The binder covers a surface of the Bacterial Ig-like domain-containing protein from Bacillota that centres on a strand with nonpolar side chains and backbone groups free to hydrogen bond. A loop carrying aromatic residues leads into this strand, and beside it lies a patch of threonine and tyrosine bordered by glutamates.

Target sequence: MRKWISAAAVGMALMALVSCGKSDHFDPNTLEQSTVGELSSDVTMRLSQEEFRSVPSELSLVITNHTGEEYTYGSEYHLEVYLDDQWYILPAEEELYFTSIGVMLQPDGINSENIAPEEYREHLPAGHYRVVKEFYGAGGEITAAAEFSISE

Starting minibinder, 89 residues: MDRLDIKKKEAHKLFRELAAELRKEIPGVELNIAAPNGKGNEPPPPPPEHMIVTIKLPEDDEELKEKAKKITRKFLRKQGFNKVIIEVE

The predicted pose of the binder on its target:
């Protein structure tokens, strides 16, 4: 009878350890790898803030054209997470609609916009993330990204 | 090739061509094109299918506003976009 009580106490401690690890991480096996190739140096993006304790509800994005060429883009973006030396696509929790479909980025121009990462995913665990956008110029499509971190 | 991706590339080409036409006459003009149906998860107000083209001028000039509207409407009509609201700022 008393040996039984000692075994139950050990079992409870092990279950507690397992519970602590589950909720804090993405499983890369459940996500698609990023299809983003080389990021552009011609158009770059910067966030107004790069370190957070939880997913921000609103965030300013500054877009800089370093060239004498014009680009166009839309308000559409997606999020990616960095896991095991690779980027993975984070799907939005629900379908998002983006209203601006044609925004001009003039030669040597700087644009800004607000994004709402919390609308994309209500919760983000601690980790390393990026905002990804496409831009369209005479030479075709280019991709830029801006990174941010969520800390414990 | 995804048909949505083809549509996207073609749309952006047209937007750049419109910007180029406007800049020939109005250096420093800015352009924003919105689809009213795509404002977040909210349904758009009627008329819901009009494209809204917003033109920001480098200066407040009534003759320039009319020129911008004329260029824009002519260009978009030629491309088959007849349901367009043009706003000049």
């Amino acid at each position: 009878m008393r040996k039984w009580i000692s075994a139950a106490a050990v079992g409870m401690a092990l279950m507690a350890l397992v519970s602590c690890g589950k909720s804090d991480h993405f499983d890369p096996n459940t996500l698609e790898q990023s299809t983003v190739g080389e990021l552009s140096s011609d158009v770059t993006m910067r966030l107004s803030q790069e370190e957070f304790r939880s997913v921000p509800s609103e965030l300013s994005l500054v877009i800089t054209n370093h060239t004498g060429e014009e680009y166009t883009y839309g308000s559409e973006y997606h999020l990616e997470v960095y896991l095991d030396d690779q980027w993975y696509i984070l799907p939005a929790e629900e379908e998002l609609y983006f209203t601006s479909i044609g925004v001009m980025l003039q030669p040597d121009g700087i644009n800004s916009e607000n994004i709402a990462p919390e609308e994309y995913r209500e919760h983000l665990p601690a980790g390393h993330y990026r905002v990804v956008k496409e831009f369209y110029g005479a030479g075709g499509e280019i991709t830029a990204a801006a990174e941010f971190s969520i800390s414990e | 090739m995804d048909r949505l991706d083809i549509k996207k590339k073609e749309a952006h080409k047209l937007f750049r061509e419109l910007a180029a036409e406007l800049r020939k006459e109005i250096p420093g003009v800015e352009l924003n094109i919105a689809a009213p149906n795509g404002k977040g998860n909210e349904p758009p107000p009627p008329p819901p299918e009009h494209m809204i083209v917003t033109i920001k001028l480098p200066e407040d000039d009534e003759e320039l506003k009319e020129k911008a509207k004329k260029i824009t409407r002519k260009f978009l009509r030629k491309q088959g976009f007849n349901k367009v609201i043009i706003e000049v700022e």

All structures and binding effects described here come from computation, not measurement.

The binder's first strand pairs with the target backbone: Leu31 with target Met104, Ile33 with target Ile101 and Gly102, and, just past the strand, Ala35 with target Thr99. Its first helix sets Phe15 against target Ile101 and Gly102, and His12 and Arg16 against target Thr72 and Tyr136. On either side, Lys8 and Arg23 form salt bridges with target Glu76 and Glu70, respectively.

Each trial alters the incumbent, the best design so far. Residues belong to the binder unless marked as the target's.

## Trial 1: Positions 8, 16, 23 and 31

Changing Lys8 to Tyr, Arg16 to Ala, Arg23 to Asn and Leu31 to Met is expected to hurt. The variant cannot be placed reliably on the target. It removes the positive charges facing target Glu76 and Glu70, along with the long side chain reaching target Tyr136 and Gly137. These helix losses are a plausible cause, though the strand change may contribute.

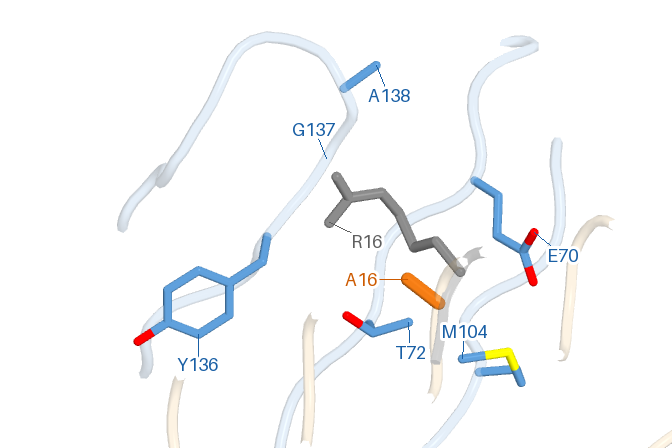
Arg16 to Ala, overlaid on the earlier pose near target Thr72, Tyr136 and Gly137, with the old side chain gray, the new one orange and target residues blue. Only one of the repeated predictions is pictured each time, with dashes for its possible hydrogen bonds; some don't hold up in repeat predictions, and the text doesn't count them.

## Trial 2: Positions 33 and 34

With Ile33 to Asp and Ala34 to Glu in the first strand, the modelled interaction gets weaker. No dependable binding arrangement emerges. Ile33 normally rests against target Ile101 and Gly102, so losing its nonpolar bulk may unsettle the strand pairing, particularly with acidic replacements that are costly to withdraw from water.

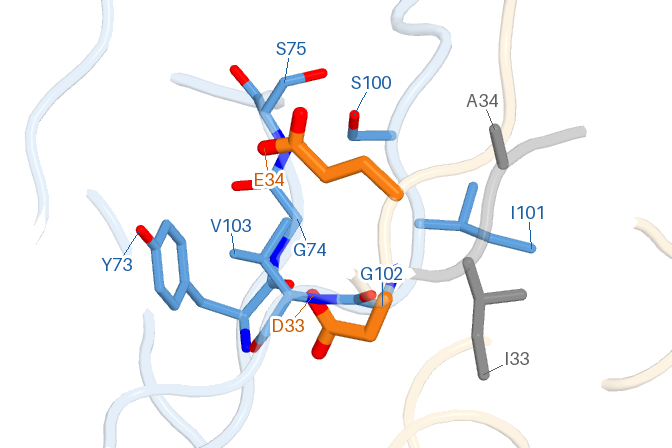
Ile33 to Asp and Ala34 to Glu, overlaid on the earlier pose beside target Ser100, Ile101 and Gly102.

## Trial 3: Positions 28 and 41

For the loop changes Gly28 to Ala and Asn41 to Gln, the predicted effect is negative. The binder's placement becomes uncertain. In the incumbent, Gly28 only grazes target Gln106, and Asn41 target Glu95 and Tyr97, so the contacts do not explain the result.

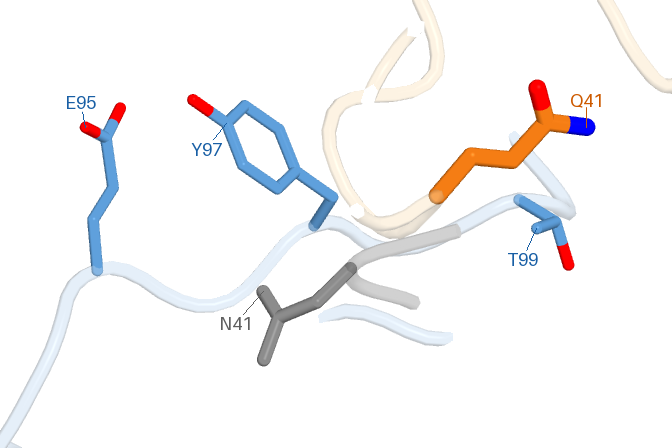
Asn41 to Gln, overlaid on the earlier pose near target Glu95, Tyr97 and Thr99.

## Trial 4: Positions 34 and 39

Together, Ala34 to Ser and Lys39 to Met are expected to help, and both enter the incumbent. Ser34 stays as peripheral as alanine. In the loop, Lys39 only brushes target Thr99, whereas Met39 settles against target Ile101. This nonpolar contact may explain the gain, which comes despite lost backbone hydrogen bonds from Val29 to target Gln106 and Leu31 to target Met104.

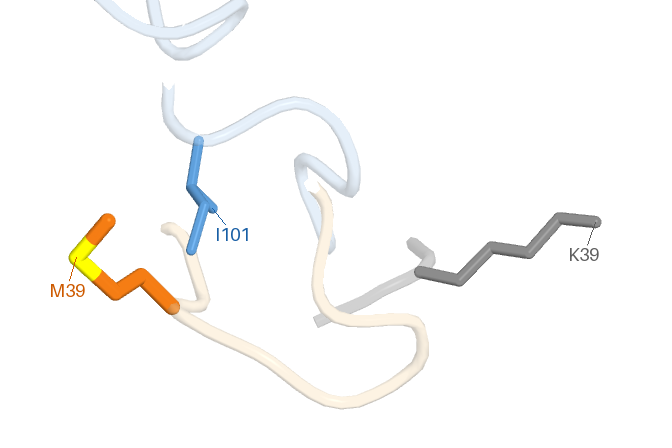
Lys39 to Met beside target Ile101, with the old binder overlaid on the new pose.

## Trial 5: Positions 15, 45, 50 and 77

After Phe15 to Leu, Pro45 to Leu, His50 to Lys and Arg77 to Lys, the modelled interaction gets much stronger. All four are carried forward.

On the helix, Leu15 leaves target Ile101 and lies across target Thr72, Gly102, Val103 and Met104. Loop residue Leu45 just reaches target Ile101, while neither new lysine makes lasting contact. Elsewhere, Asn32 meets target Val103, Met51 meets target Ile101, and Met39 pairs its backbone with target Phe98. Leucine may fit better than the bulky ring at position 15, but its share is not isolated.

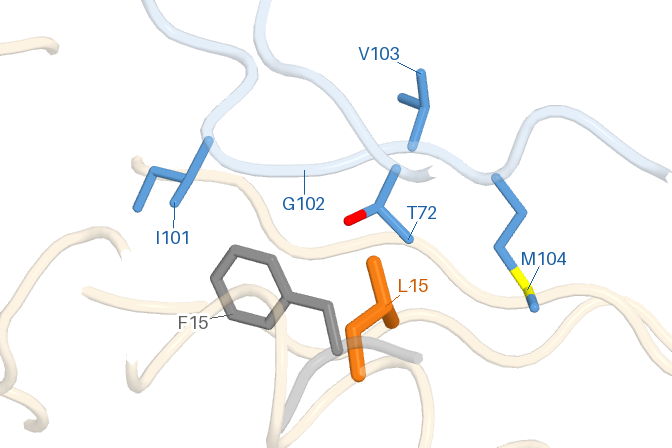
Phe15 to Leu among target Thr72, Ile101, Gly102, Val103 and Met104.

## Trial 6: Positions 30 and 35

Glu30 to Asp with Ala35 to Tyr has a strongly negative predicted effect. Asp30 comes to rest on target Met104, and Tyr35 keeps alanine's contacts with target Thr99 and Ile101. Met51, however, loses target Ile101. The large ring may disturb the packing there, although the contacts offer little explanation for so large a drop.

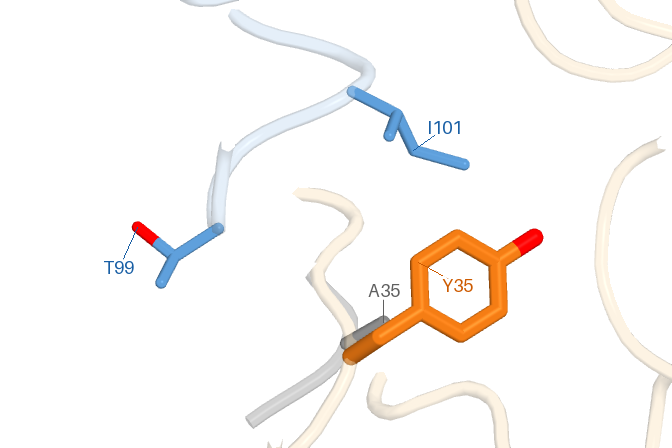
Ala35 to Tyr beside target Thr99 and Ile101.

## Trial 7: Positions 8 and 35

Changing Lys8 to Pro and Ala35 to Glu is expected to hurt considerably. Pro8 gives up the salt bridge to target Glu76 and the packing against target Tyr136, and proline tends to disrupt helices. Glu35 keeps its backbone bond but leaves target Ile101, as does Met51. Met39 also loses its bond to target Phe98, and new peripheral contacts apparently cannot compensate.

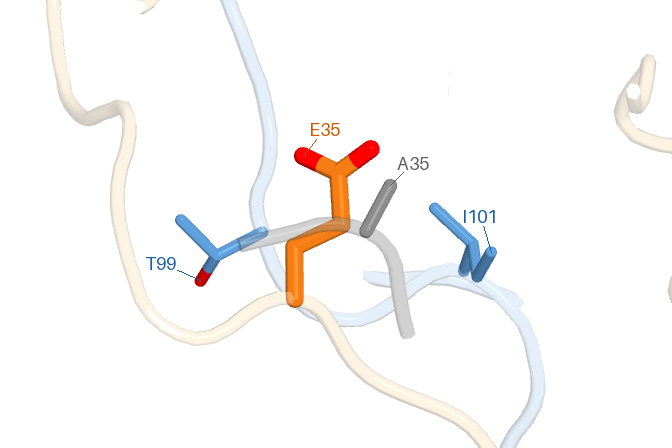
Ala35 to Glu near target Thr99 and Ile101.

## Trial 8: Positions 9, 15, 16 and 33

With Lys9 to Met, Leu15 to Tyr, Arg16 to Leu and Ile33 to His, the modelled interaction gets much weaker. No trustworthy complex is obtained. The changes alter helix contacts with target Thr72, Tyr136 and Gly137, and put a polar ring at the strand position facing target Ile101. Tyrosine may also be too bulky for the space Leu15 fills.

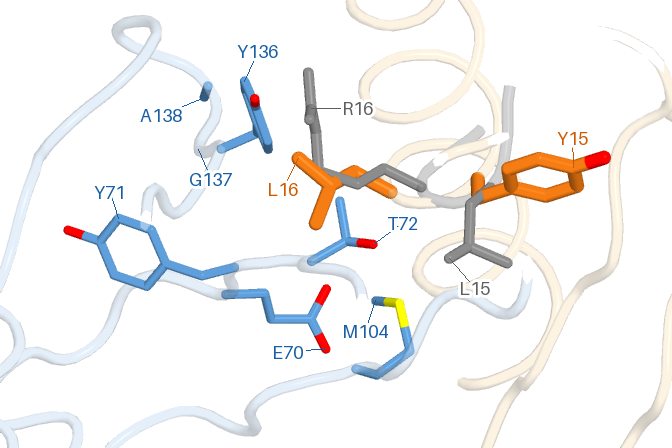
Arg16 to Leu and Leu15 to Tyr near target Thr72, Met104 and Gly137.

## Trial 9: Positions 9 and 33

The predicted effect of Lys9 to Pro and Ile33 to Ala is strongly negative. How this variant would sit is unclear. Proline may distort the helix where Lys9 meets target Tyr136, and alanine removes most of the side chain covering target Ile101. Either could be responsible.

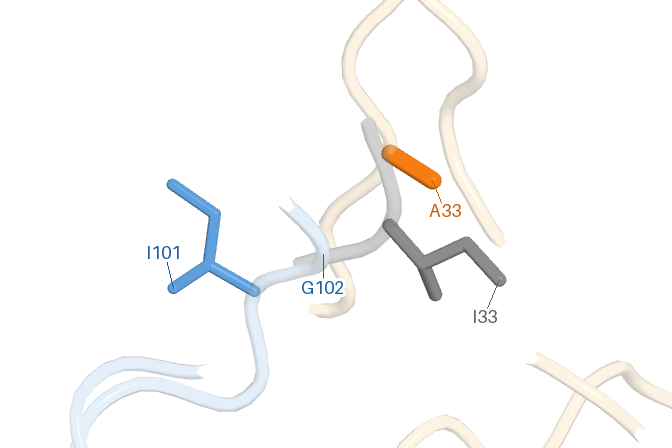
Ile33 to Ala beside target Ile101 and Gly102.

## Trial 10: Positions 8, 16, 31 and 35

Combining Lys8 to His, Arg16 to Gln, Leu31 to Ile and Ala35 to Lys is expected to hurt badly. Much of the interface survives: Gln16 hydrogen bonds to target Thr72 and Tyr136, Ile31 stays on target Met104, and Lys35 lies against target Thr99 and Ile101. Likelier sources of harm are the lost salt bridge to target Glu76, which mostly neutral histidine does not replace, and Met39's lost backbone bond to target Phe98.

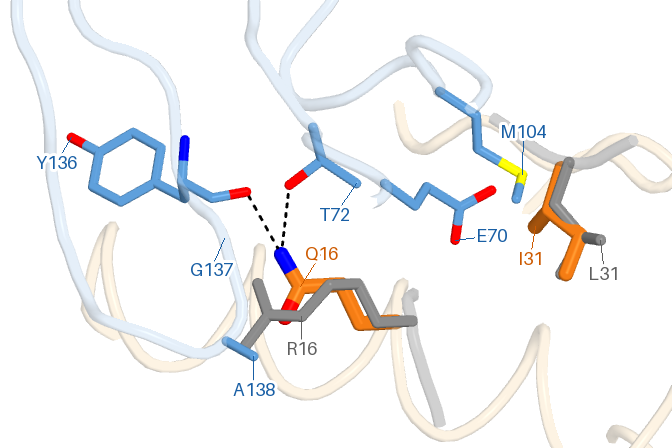
Arg16 to Gln and Leu31 to Ile near target Thr72, Met104 and Tyr136.

## Trial 11: Positions 30 and 51

Glu30 to Gln and Met51 to Glu make the modelled interaction much weaker. Gln30 gains contact with target Gln106, but position 51, on the second strand, lets go of target Ile101. The binder shifts, and Met39 no longer hydrogen bonds to target Phe98. A carboxylate is probably a poor substitute for methionine against isoleucine.

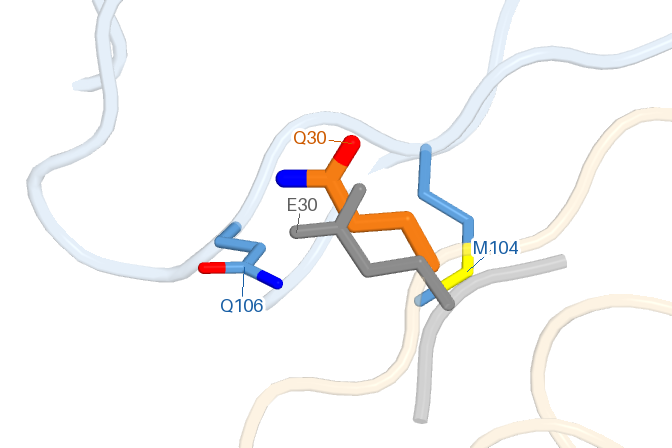
Glu30 to Gln near target Met104 and Gln106.

## Trial 12: Positions 8, 15, 16 and 45

For Lys8 to Glu, Leu15 to Ile, Arg16 to Lys and Leu45 to Met, the predicted effect is negative. The binder moves, and Glu8 hydrogen bonds to the backbone of target Gly74 and Glu76, perhaps partly offsetting repulsion from the latter's like charge. Ile15 loses target Val103, Lys16 and Met45 make no lasting contact, and His12 stops packing against target Thr72 and Tyr73, suggesting a less well seated helix.

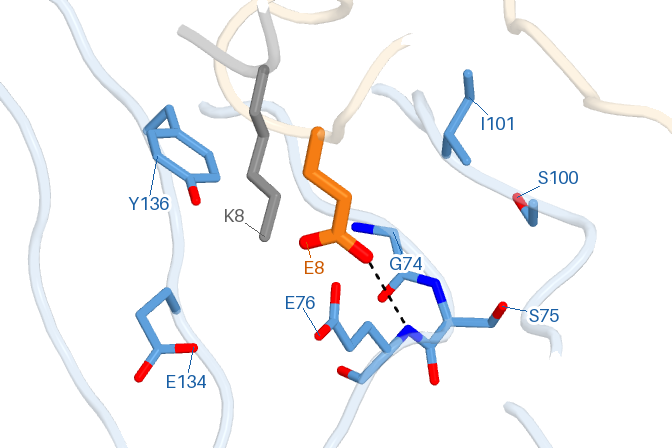
Lys8 to Glu among target Gly74, Glu76, Ile101 and Tyr136.

## Trial 13: Positions 33 and 35

Changing Ile33 to Gly and Ala35 to Leu is expected to hurt greatly. The variant has no reliable position on the target. Both sites normally pair with the target backbone and touch target Ile101. Glycine removes the side chain and adds flexibility, which probably loosens the strand, while leucine may crowd alanine's space.

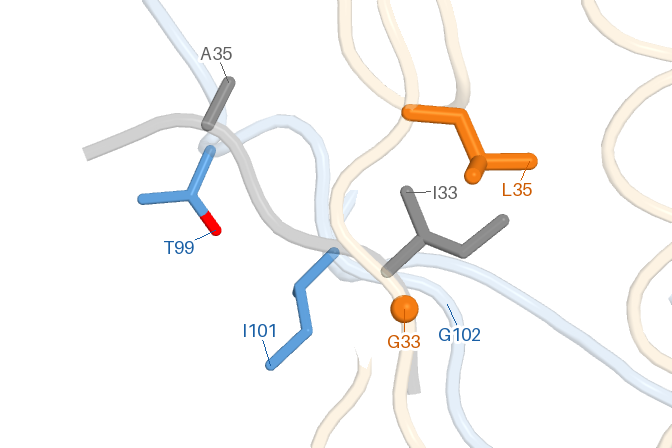
Ile33 to Gly and Ala35 to Leu beside target Thr99, Ile101 and Gly102.

## Trial 14: Positions 40 and 44

The loop changes Gly40 to Met and Pro44 to Leu have a positive predicted effect, and the variant becomes the incumbent. Where glycine only skims the surface, Met40 lies against target Glu95 and Tyr97. Lys8 and Asn41 also gain packing against target Glu76. Methionine's reach to the aromatic residue is a plausible cause, though Leu44, which makes no lasting contact, could help by reshaping the loop.

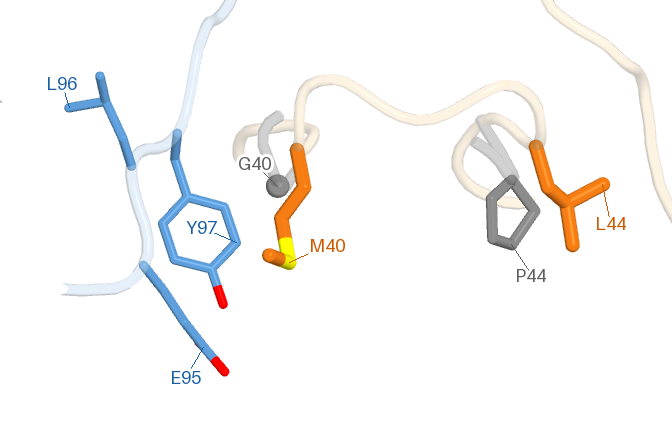
Gly40 to Met and Pro44 to Leu, with target Glu95, Leu96 and Tyr97.

## Trial 15: Positions 32 and 41

With Asn32 to Ile and Asn41 to Asp, the modelled interaction gets far weaker. Although more hydrophobic, Ile32 only brushes target Val103, against which asparagine packs. Asn41 touches target Glu76 and hydrogen bonds to the backbone of target Tyr77, whereas Asp41 merely grazes target Arg2, possibly repelled by the glutamate. Met39 and Met51 also lose packing against target Phe98 and Ile101, respectively.

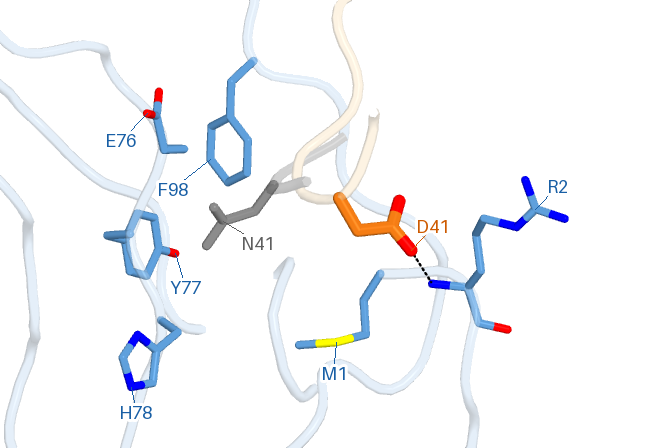
Asn41 to Asp, with target Arg2, Glu76, Tyr77 and Phe98.

## Trial 16: Positions 11 and 16

On the first helix, Ala11 to Leu and Arg16 to Lys are expected to hurt substantially. Leu11 reaches target Ile101, but Leu45 loses that contact, His12 loses its bond to the same residue's backbone, and Leu15 leaves target Val103. The added bulk may displace these neighbours. Lys16 retains arginine's packing, though its hydrogen bond moves from the backbone of target Gly137 to that of target Tyr136.

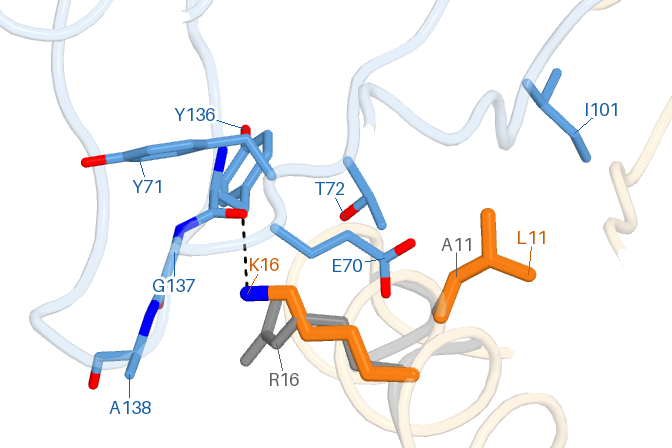
Arg16 to Lys and Ala11 to Leu near target Thr72, Ile101, Tyr136 and Gly137.

## Trial 17: Positions 30 and 35

The predicted effect of Glu30 to Leu and Ala35 to Gly is sharply negative. Leu30 gains contact with target Gln106. Gly35 keeps the backbone bond to target Thr99 but loses target Ile101, and Gly38 replaces Met39 as the partner of target Phe98. Alanine's methyl group may both fill a small space and steady the loop.

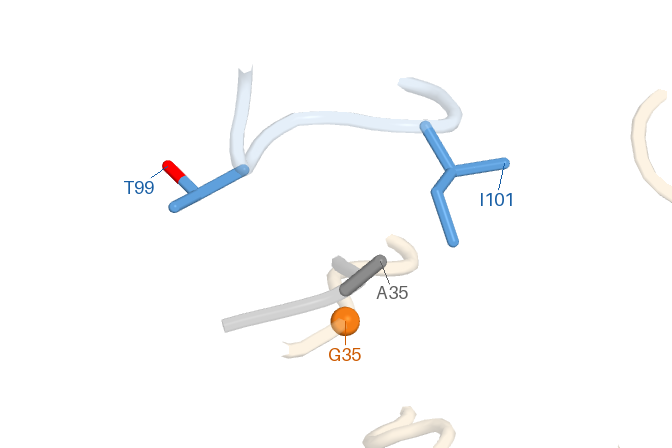
Ala35 to Gly beside target Thr99 and Ile101.

## Trial 18: Positions 32 and 39

After Asn32 to Leu and Met39 to Phe, the modelled interaction gets much weaker. Leu32 touches target Ile101 as well as Val103, while Phe39 leaves target Phe98 to lie along target Ser100, Ile101 and Gly102. The binder shifts, costing Lys9 its contact with target Tyr136 and its salt bridge to target Glu141. A rigid ring may not fit where flexible methionine does.

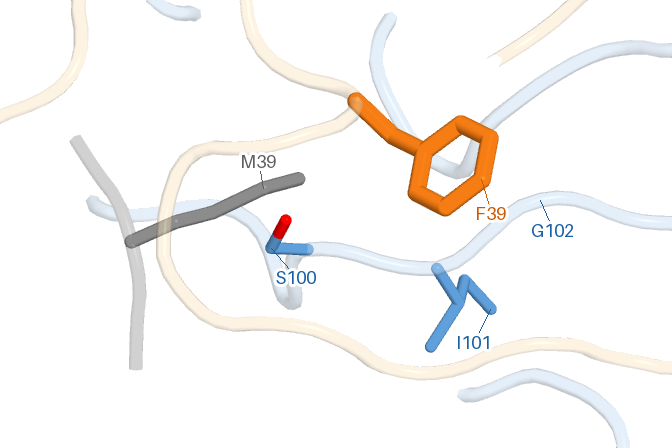
Met39 to Phe near target Ser100, Ile101 and Gly102, with the old binder overlaid on the new pose.

## What the target wants

The best design is the incumbent from trial 14, predicted to bind far better than the start. It carries Phe15 to Leu, Ala34 to Ser, Lys39 to Met, Gly40 to Met, Pro44 to Leu, Pro45 to Leu, His50 to Lys and Arg77 to Lys.

Final sequence: MDRLDIKKKEAHKLLRELAAELRKEIPGVELNISAPNGMMNEPLLPPPEKMIVTIKLPEDDEELKEKAKKITRKFLKKQGFNKVIIEVE

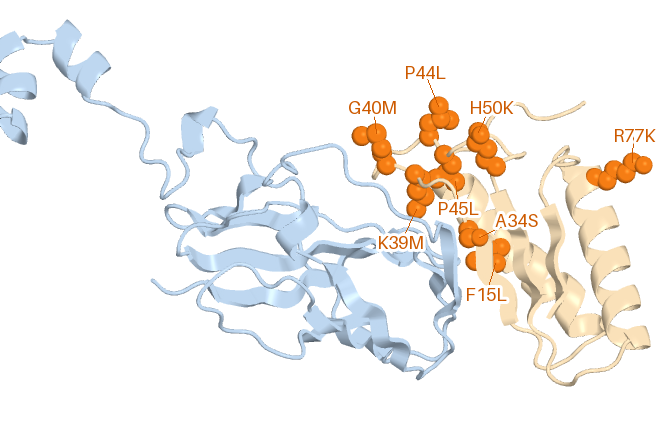
The final complex, with the target pale blue, the binder pale orange and side chains that differ from the start as orange spheres.

Because changes always come in groups, preferences at single positions are inferences. The predictions favor backbone pairing with target Phe98, Thr99, Ile101 and Gly102, supported by closely fitted nonpolar side chains around target Ile101: isoleucine at 33, small alanine at 35, flexible methionines at 39 and 51, and leucine at 45. Leu15, Leu31 and Asn32 extend the cover toward target Val103 and Met104, while Met40 reaches target Tyr97.

Around this centre, they favor Lys8, Lys9 and Arg23 opposite the target's glutamates, His12 and Arg16 against target Thr72, and neutral Asn41 beside target Glu76. They disfavor acidic side chains near target Glu76 or Ile101, prolines in the contacting helix, small or polar replacements for Ile33, glycine at 35, and extra bulk at 11, 15, 35 or 39, even where it adds a contact.